# Side-chain changes in a minibinder for a CHASE4 domain protein

The target is a CHASE4 domain-containing protein from Kiloniella, possibly just one domain of it.

Target sequence: METENKFSLKNLTPALLLIFFSSIYLGYMYFRPAESVQQLAVLFSPEHTFQENIEALDTLDARLVRIGYWDNLLIVDFGKEIPVSDIQLPSALLLLDAIATGSCFFTKT

Starting binder sequence: ERRRYRFEVEVPRGSSVTEDRRDDDGSSVRFIGVNLTSGTLFAFVEYTDKNGDVLYFSAYYPVSSAPTVTVRVEVDDDNELEVEYTVRQ

Computed backbone of the complex, before any changes:
Amino acid sequence: METENKFSLKNLTPALLLIFFSSIYLGYMYFRPAESVQQLAVLFSPEHTFQENIEALDTLDARLVRIGYWDNLLIVDFGKEIPVSDIQLPSALLLLDAIATGSCFFTKT
Amino acid sequence: ERRRYRFEVEVPRGSSVTEDRRDDDGSSVRFIGVNLTSGTLFAFVEYTDKNGDVLYFSAYYPVSSAPTVTVRVEVDDDNELEVEYTVRQ
Repeated sequence: METENKFSLKNLTPALLLIFFSSIYLGYMYFRPAESVQQLAVLFSPEHTFQENIEALDTLDARLVRIGYWDNLLIVDFGKEIPVSDIQLPSALLLLDAIATGSCFFTKT
Repeated sequence: ERRRYRFEVEVPRGSSVTEDRRDDDGSSVRFIGVNLTSGTLFAFVEYTDKNGDVLYFSAYYPVSSAPTVTVRVEVDDDNELEVEYTVRQ
């Protein structure tokens, strides 16, 4: 066993793993949408065009409020509070909390 | 009145059009128009002023099945955003 470097790495491995998974869990909880929402952030597949994404939102009577950090990350408003489970967007990869996604951490500058 | 940005974009039915403009002061505007097959025009404008502050505009206009819609976008010196549309048969 090497002295400081290798021993320090082995001693730190459980803490580093805990920090890594805790960060993932906190990120998940921060971006997790509520069970029912009026506004939602939708991350669409990059294989779909912006036009296809807007057409899909129109079929749900959803309106685009703004574009997030990426052009396929759209913040939308349904005009009323609806259950997230009722949202059928087959082109969507991920549904995120609109407030968290719209924060200054994830807006363009 | 002086306009910082003034342009018109034609959006054919069933298509999308993107128009980007930038000024020497570092401000920029991005327009995205989608003439939806449902008969609605979606107009989106993202204006970034010289300080880096972003102003968003989005609107849905009833344009029926018009073959082309012309959208006029203007931004004045007071950072007021104006979007108008004209339907051509």

All structures and outcomes here come from comparing computed models, and none is measured.

## Across the binder's strands

What happens when the binder takes L36W and F44M together? Leu36, on strand 3, rests against the target's helical Ile54, Glu55 and Asp58, while Phe44, on strand 4, covers target Leu64, Arg66 and Ile67. The mutant scores below the starting design and is dropped. It has no reliable docked structure. Tryptophan may crowd the helix, but either replacement could be responsible.

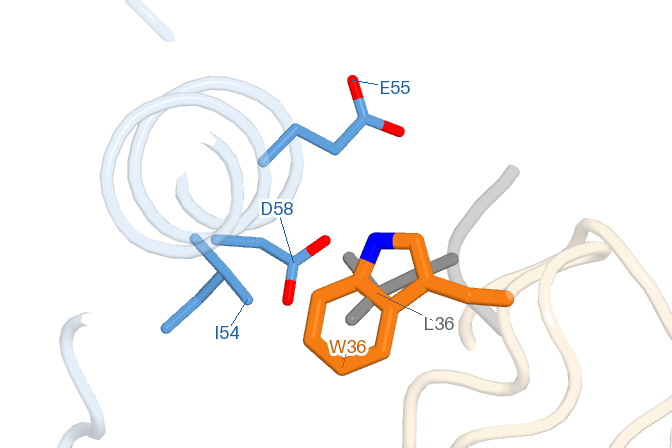
L36W beside target Ile54, Glu55 and Asp58, with the old side chain gray, the new one orange and target residues blue, as in every close-up. Dashes in these pictures mark polar contacts in a single prediction; the text counts only contacts that most of the models share.

How does the pair S15E and Y60M fare? Binder Ser15 only grazes target Gln51, whereas Tyr60 lies against target Arg63 and hydrogen-bonds to the backbone of Leu64. Computed binding goes down, and the pair is discarded. The binder's placement becomes uncertain. Methionine cannot supply tyrosine's hydroxyl, a plausible cost, though the new glutamate may also matter.

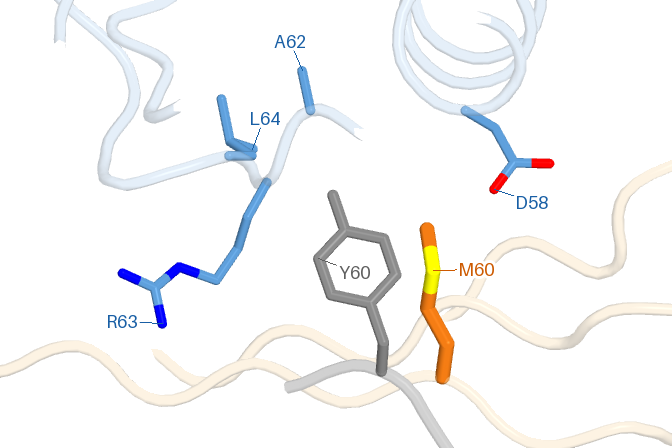
Y60M with target Asp58, Ala62, Arg63 and Leu64.

What does a larger ring do in Y56W? Tyr56, on binder strand 5, leans on target Arg66. The replacement is predicted to be harmless, but with no gain it is not kept. Tryptophan reaches target Val65 as well as Arg66, while binder Phe44 loses touch with target Leu64, so the changes may cancel.

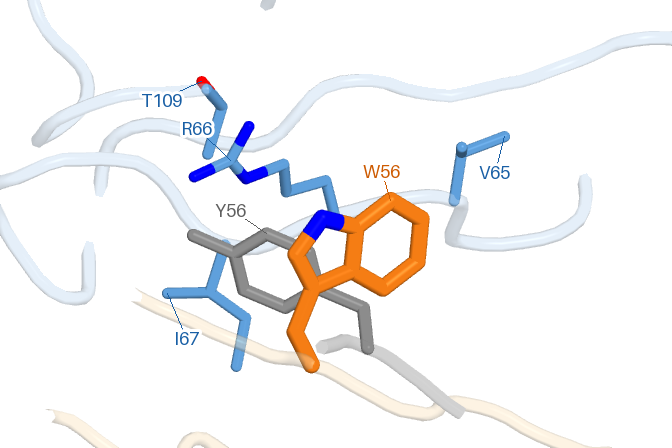
Y56W with target Val65, Arg66, Ile67 and Thr109.

Does adding a side chain with G52L matter? Binder Gly52, also on strand 5, just brushes target Thr109. The mutant scores level with the best design so far, which stays in place. Leucine makes only the same faint contact, suggesting little to grip here. Elsewhere, binder Val34 gains target Ile54 and binder Phe44 loses target Leu64.

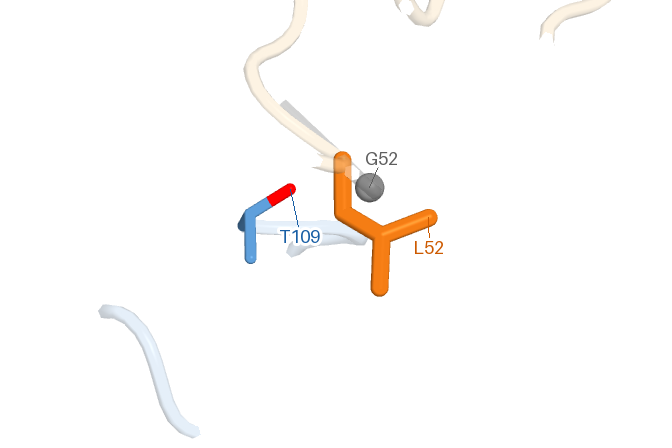
G52L near target Thr109.

What about A43I with T68S? Neither Ala43, on binder strand 4, nor Thr68, on strand 6, has a lasting contact with the target. The pair is predicted to be harmful and is left behind. No dependable complex emerges, and the contacts do not explain why. An effect on the binder's own fold is possible.

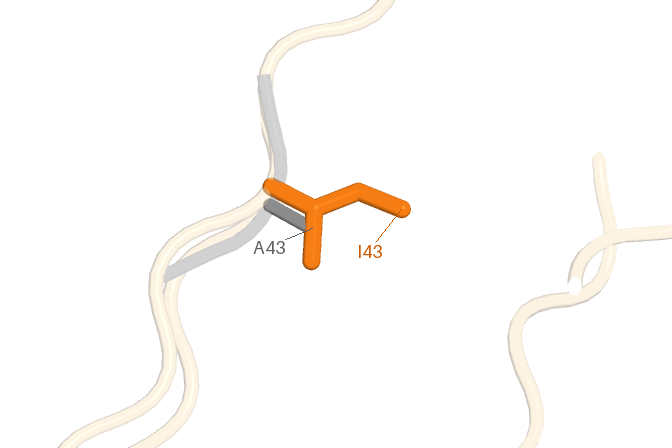
A43I, with no target residue close enough to draw.

What follows from two smaller side chains, L36A and F44L? Binder Leu36 meets target Ile54, Glu55 and Asp58, and Phe44 meets target Leu64, Arg66 and Ile67. Computed binding is about unchanged, and neither replacement is adopted here. Ala36 only skims Glu55 and Asp58, and Leu44 retains just Ile67. Neighbours may compensate, since binder Val34 now reaches target Ile54 and binder Tyr56 reaches target Ile67.

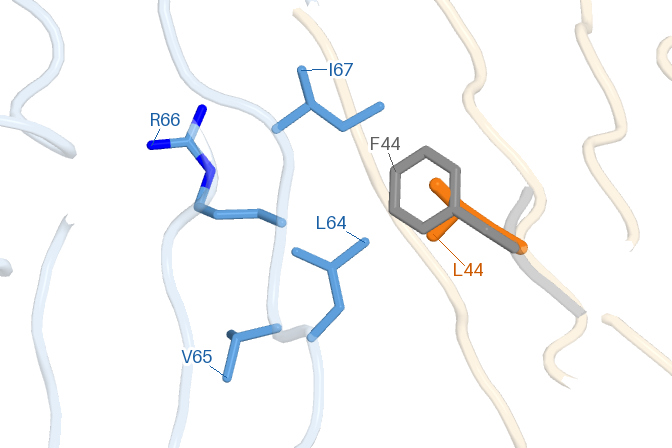
F44L with target Leu64, Val65, Arg66 and Ile67.

## Facing the target's helical residues

How does strand 3 respond to I32V and L36R? Binder Ile32 sits against target Phe50, and Leu36 against target Ile54, Glu55 and Asp58. This mutant scores far below the best design so far and is rejected. The model cannot settle on a bound arrangement. Despite the nearby acids, arginine may be a poor cover for nonpolar Ile54, although shortening Ile32 could contribute too.

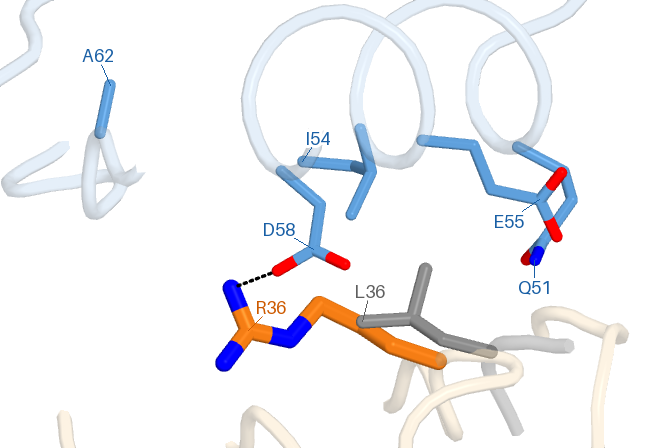
L36R with target Gln51, Ile54, Glu55, Asp58 and Ala62.

What is the effect of S16R alone? Ser16, on binder strand 2, nestles against target Gln51 and shares a backbone hydrogen bond with it. Computed binding falls, so serine stays. The mutant has no trustworthy placement on the target. Arginine could in principle keep a backbone bond, so its bulk or charge probably interferes with this close approach.

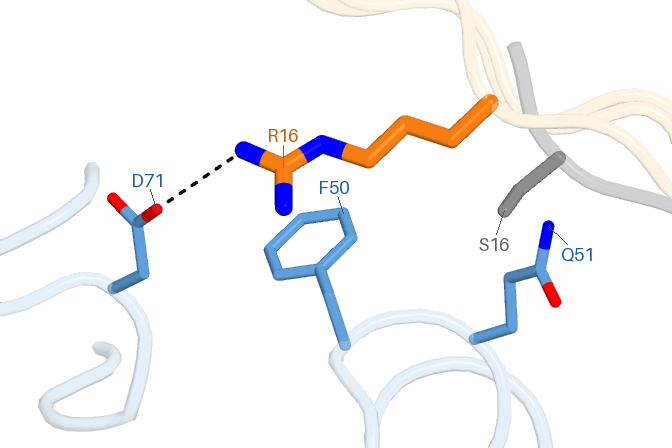
S16R with target Phe50, Gln51 and Asp71.

## In and around the middle of the binding face

What comes of combining S15G and S58P? Binder Ser15 lightly touches target Gln51, and Ser58, on strand 5, hydrogen-bonds to the backbone of target Leu64. The pair is predicted to be helpful and becomes the best design so far. Gly15 still grazes Gln51, and Pro58 trades the hydrogen bond for light contact with Leu64 and Val65. Binder Tyr56 gains target Ile67, while binder Arg30 loses its salt bridge to target Asp71 and binder Val34 leaves target Phe50. Proline's nonpolar ring may suit this spot, but the credit cannot be divided.

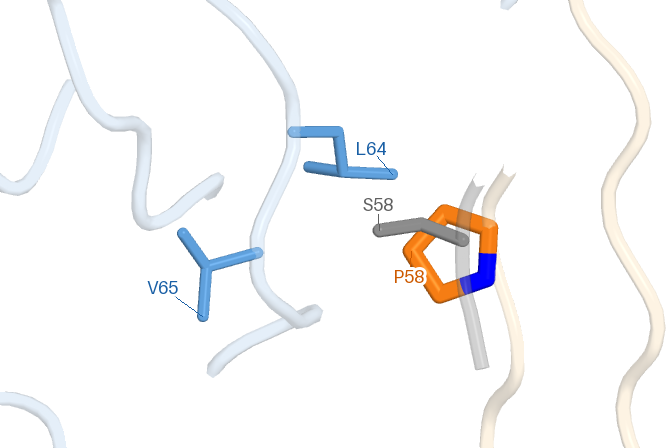
S58P with target Leu64 and Val65.

How does a polar ring compare in F42H? Phe42, on binder strand 4, fills the space among target Phe50, Ile54 and Leu64. Computed binding drops sharply, and the replacement is abandoned. No convincing complex is predicted. Histidine's ring nitrogens need polar partners, which these three hydrophobic side chains are unlikely to provide.

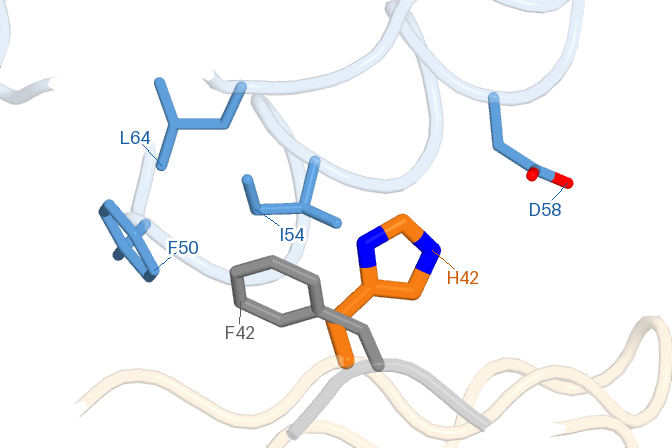
F42H with target Phe50, Ile54, Asp58 and Leu64.

Does L81E make a difference? Leu81, on binder strand 7, has no regular contact with the target. The mutant scores below the best design so far, and leucine is retained. Glutamate makes no steady contact either, so the interface offers no explanation. A charge in place of a hydrophobic side chain may unsettle the binder itself.

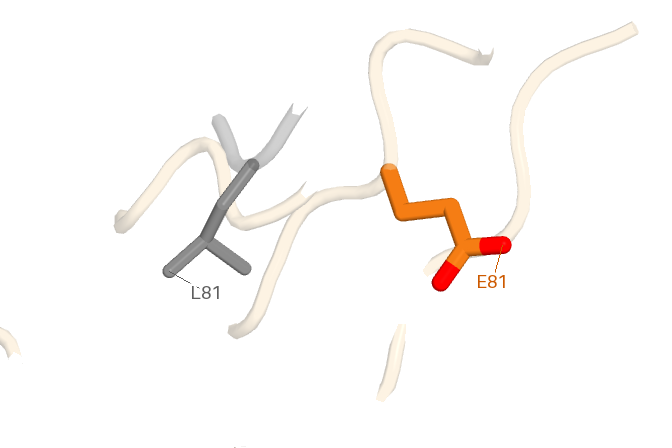
L81E, with the old binder overlaid on the new pose and no target residue near enough to draw.

What happens when L36A is paired with Y60N? Binder Leu36 spans target Ile54, Glu55 and Asp58, while Tyr60 contacts target Arg63 and bonds to the Leu64 backbone. The combination is predicted to be harmful and is set aside. Ala36 holds only Asp58, and Asn60 scarcely reaches Arg63 and lacks the hydrogen bond. Binder Phe42 loses target Phe50 and Leu64, and binder Ser16 loses its bond to target Gln51. Binder Arg30 regains target Asp71, and binder Val34 picks up target Phe50 and Ile54. Since L36A was tolerated in another pairing, suspicion falls on Y60N, without proof.

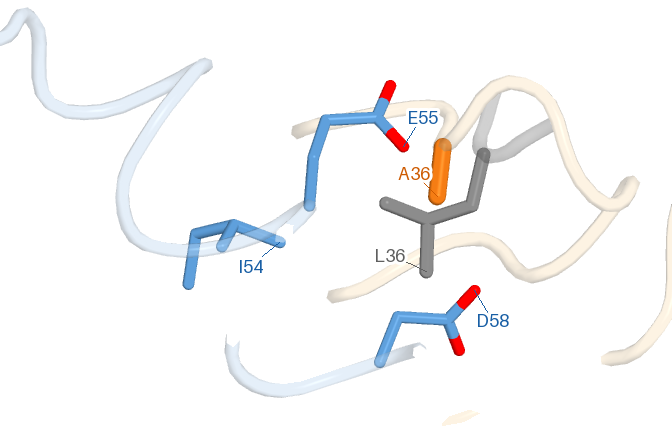
L36A with target Ile54, Glu55 and Asp58.

How do the neighbouring replacements F57G and P58N perform? Binder Phe57 makes no consistent target contact, and Pro58 brushes target Leu64 and Val65. Computed binding declines, so both original residues remain. Asn58 restores a hydrogen bond to the Leu64 backbone, and Gly57 stays clear of the target. Glycine may weaken the strand, or proline may simply fit better; the extra bond is not enough.

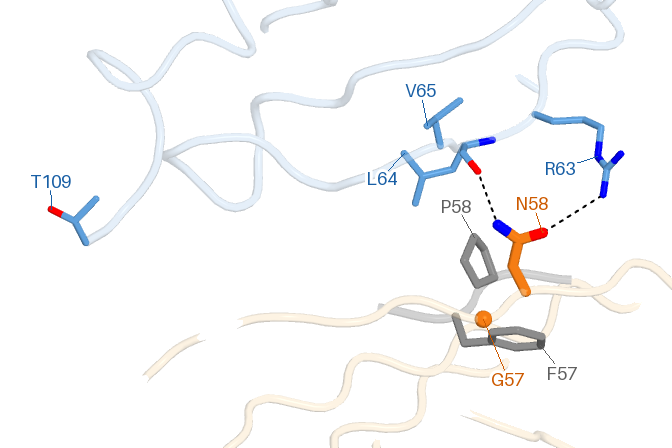
P58N and F57G with target Arg63, Leu64, Val65 and Thr109.

## Around target Asp58 and Leu64

What does a positive charge do in T40K? Thr40, on binder strand 4, has no sustained contact with the target. The mutant scores above the best design so far and takes its place. Lys40 forms a salt bridge with target Asp58. Its long side chain probably adds this attraction without sacrificing an existing contact.

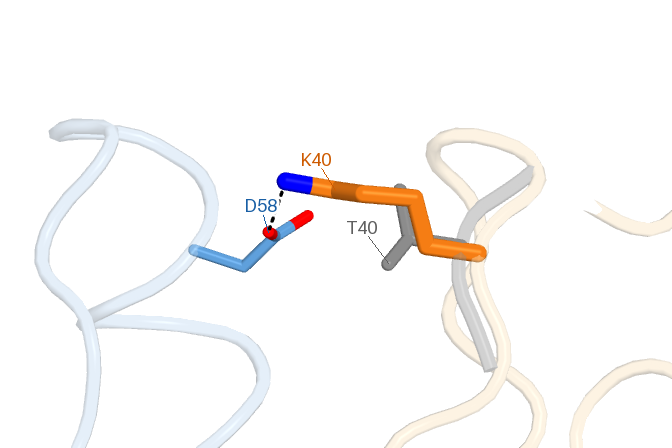
T40K with target Asp58.

How does an aliphatic side chain fare in F42L? Binder Phe42 contacts target Phe50, Ile54 and Leu64. Computed binding goes up, and leucine is carried forward. Leu42 keeps Ile54 and Leu64, while binder Val34 shifts from target Gln51 to Phe50. Binder Arg30 recovers its salt bridge to target Asp71, binder Phe44 gains target Arg66, and binder Tyr56 loses target Ile67. Taken with the histidine result, this suggests that the site needs hydrophobic character more than a ring.

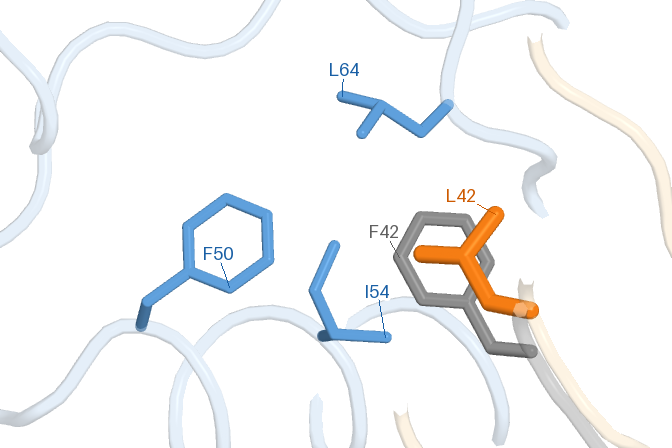
F42L with target Phe50, Ile54 and Leu64.

What about a lysine on strand 3, L36K? Binder Leu36 lies across target Ile54, Glu55 and Asp58. The replacement is predicted to be very harmful and is not taken up. The binder no longer docks reliably. Alanine was tolerated here in one pairing, so losing leucine's contacts is probably not the whole cause. A long, charged side chain seems unwelcome beside Ile54, even with acids close by.

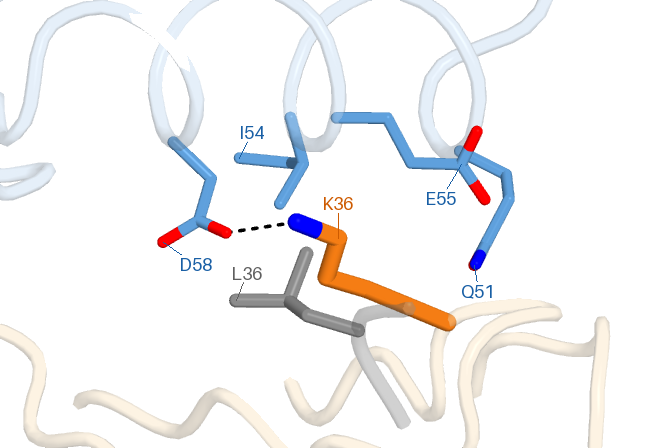
L36K with target Gln51, Ile54, Glu55 and Asp58.

What results from E46Y with Y60I? Binder Glu46 forms a salt bridge with target Lys108, and Tyr60 engages target Arg63 and the Leu64 backbone. The mutant scores far below the best design so far and goes no further. Its bound position is unresolved. One replacement removes a charge and the other a hydrogen-bonding ring, so either loss or both may be the cause.

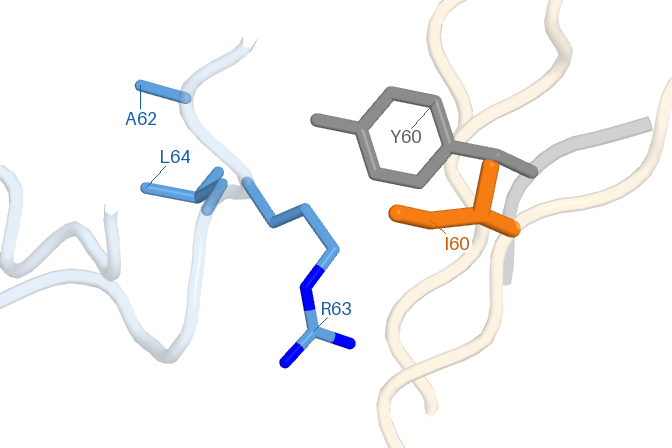
Y60I with target Ala62, Arg63 and Leu64.

How do G15T and F44L work together? Binder Gly15 skims target Gln51, and Phe44 covers target Leu64, Arg66 and Ile67. Computed binding rises, and both replacements are kept. Thr15 touches Gln51 just as lightly, and Leu44 contacts only Leu64. Binder Ser16 gains a backbone bond to target Gln51, binder Leu42 moves from target Leu64 to Phe50, and binder Tyr56 regains target Ile67. Binder Arg30 loses its bridge to target Asp71 but also escapes the like charge of target Lys108. Threonine may steady the strand and leucine may ease packing, though neither is tested alone.

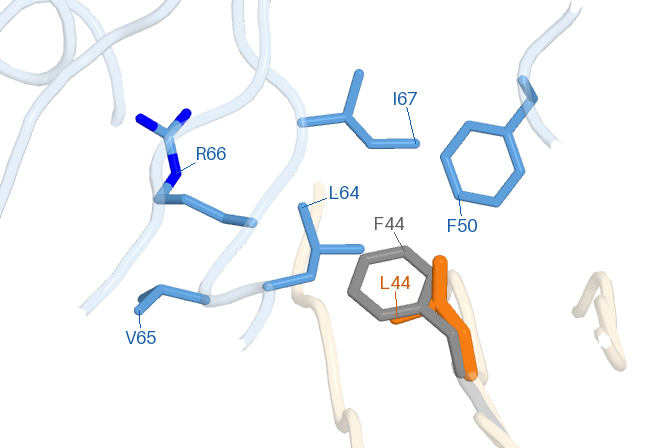
F44L with target Phe50, Leu64, Val65, Arg66 and Ile67.

## What this target wants from a binder

The best design overall differs from the start by S15T, T40K, F42L, F44L and S58P. It scores far above the starting design, and its interface is predicted with confidence.

Final binder sequence: ERRRYRFEVEVPRGTSVTEDRRDDDGSSVRFIGVNLTSGKLLALVEYTDKNGDVLYFPAYYPVSSAPTVTVRVEVDDDNELEVEYTVRQ

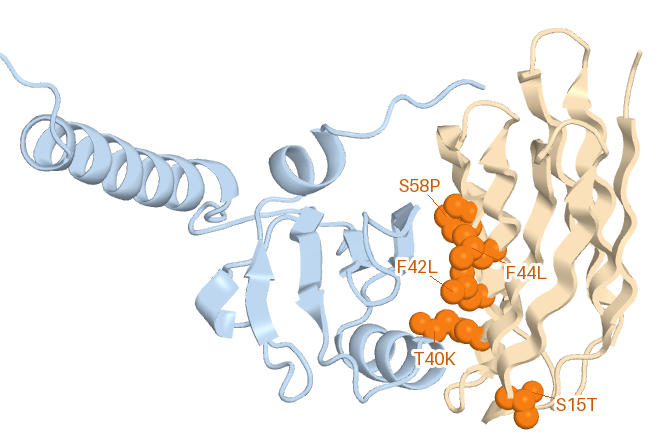
The final complex, with the target pale blue, the binder pale orange and side chains that differ from the start as orange spheres.

The predictions favor moderately sized hydrophobic side chains over target Phe50, Ile54 and Leu64, supplied by binder Ile32, Val34, Leu36, Leu42 and Leu44. Along the target's strand, binder Pro58 meets Leu64 and Val65, and Tyr56 meets Arg66 and Ile67, with tryptophan also tolerated at 56. Tyrosine appears preferable at binder position 60, where it contacts target Arg63 and the Leu64 backbone, although every replacement there came with a second change.

Around this centre, the models favor well-placed polar contacts. Binder Gly14 and a small Ser16 bond to target Gln51, binder Thr37 bonds to target Glu55, and binder Ser38 and Lys40 engage target Asp58. They disfavor a long positive side chain at binder position 16 or 36, a polar ring at 42, and an acid at 81, even though that position lies outside the interface.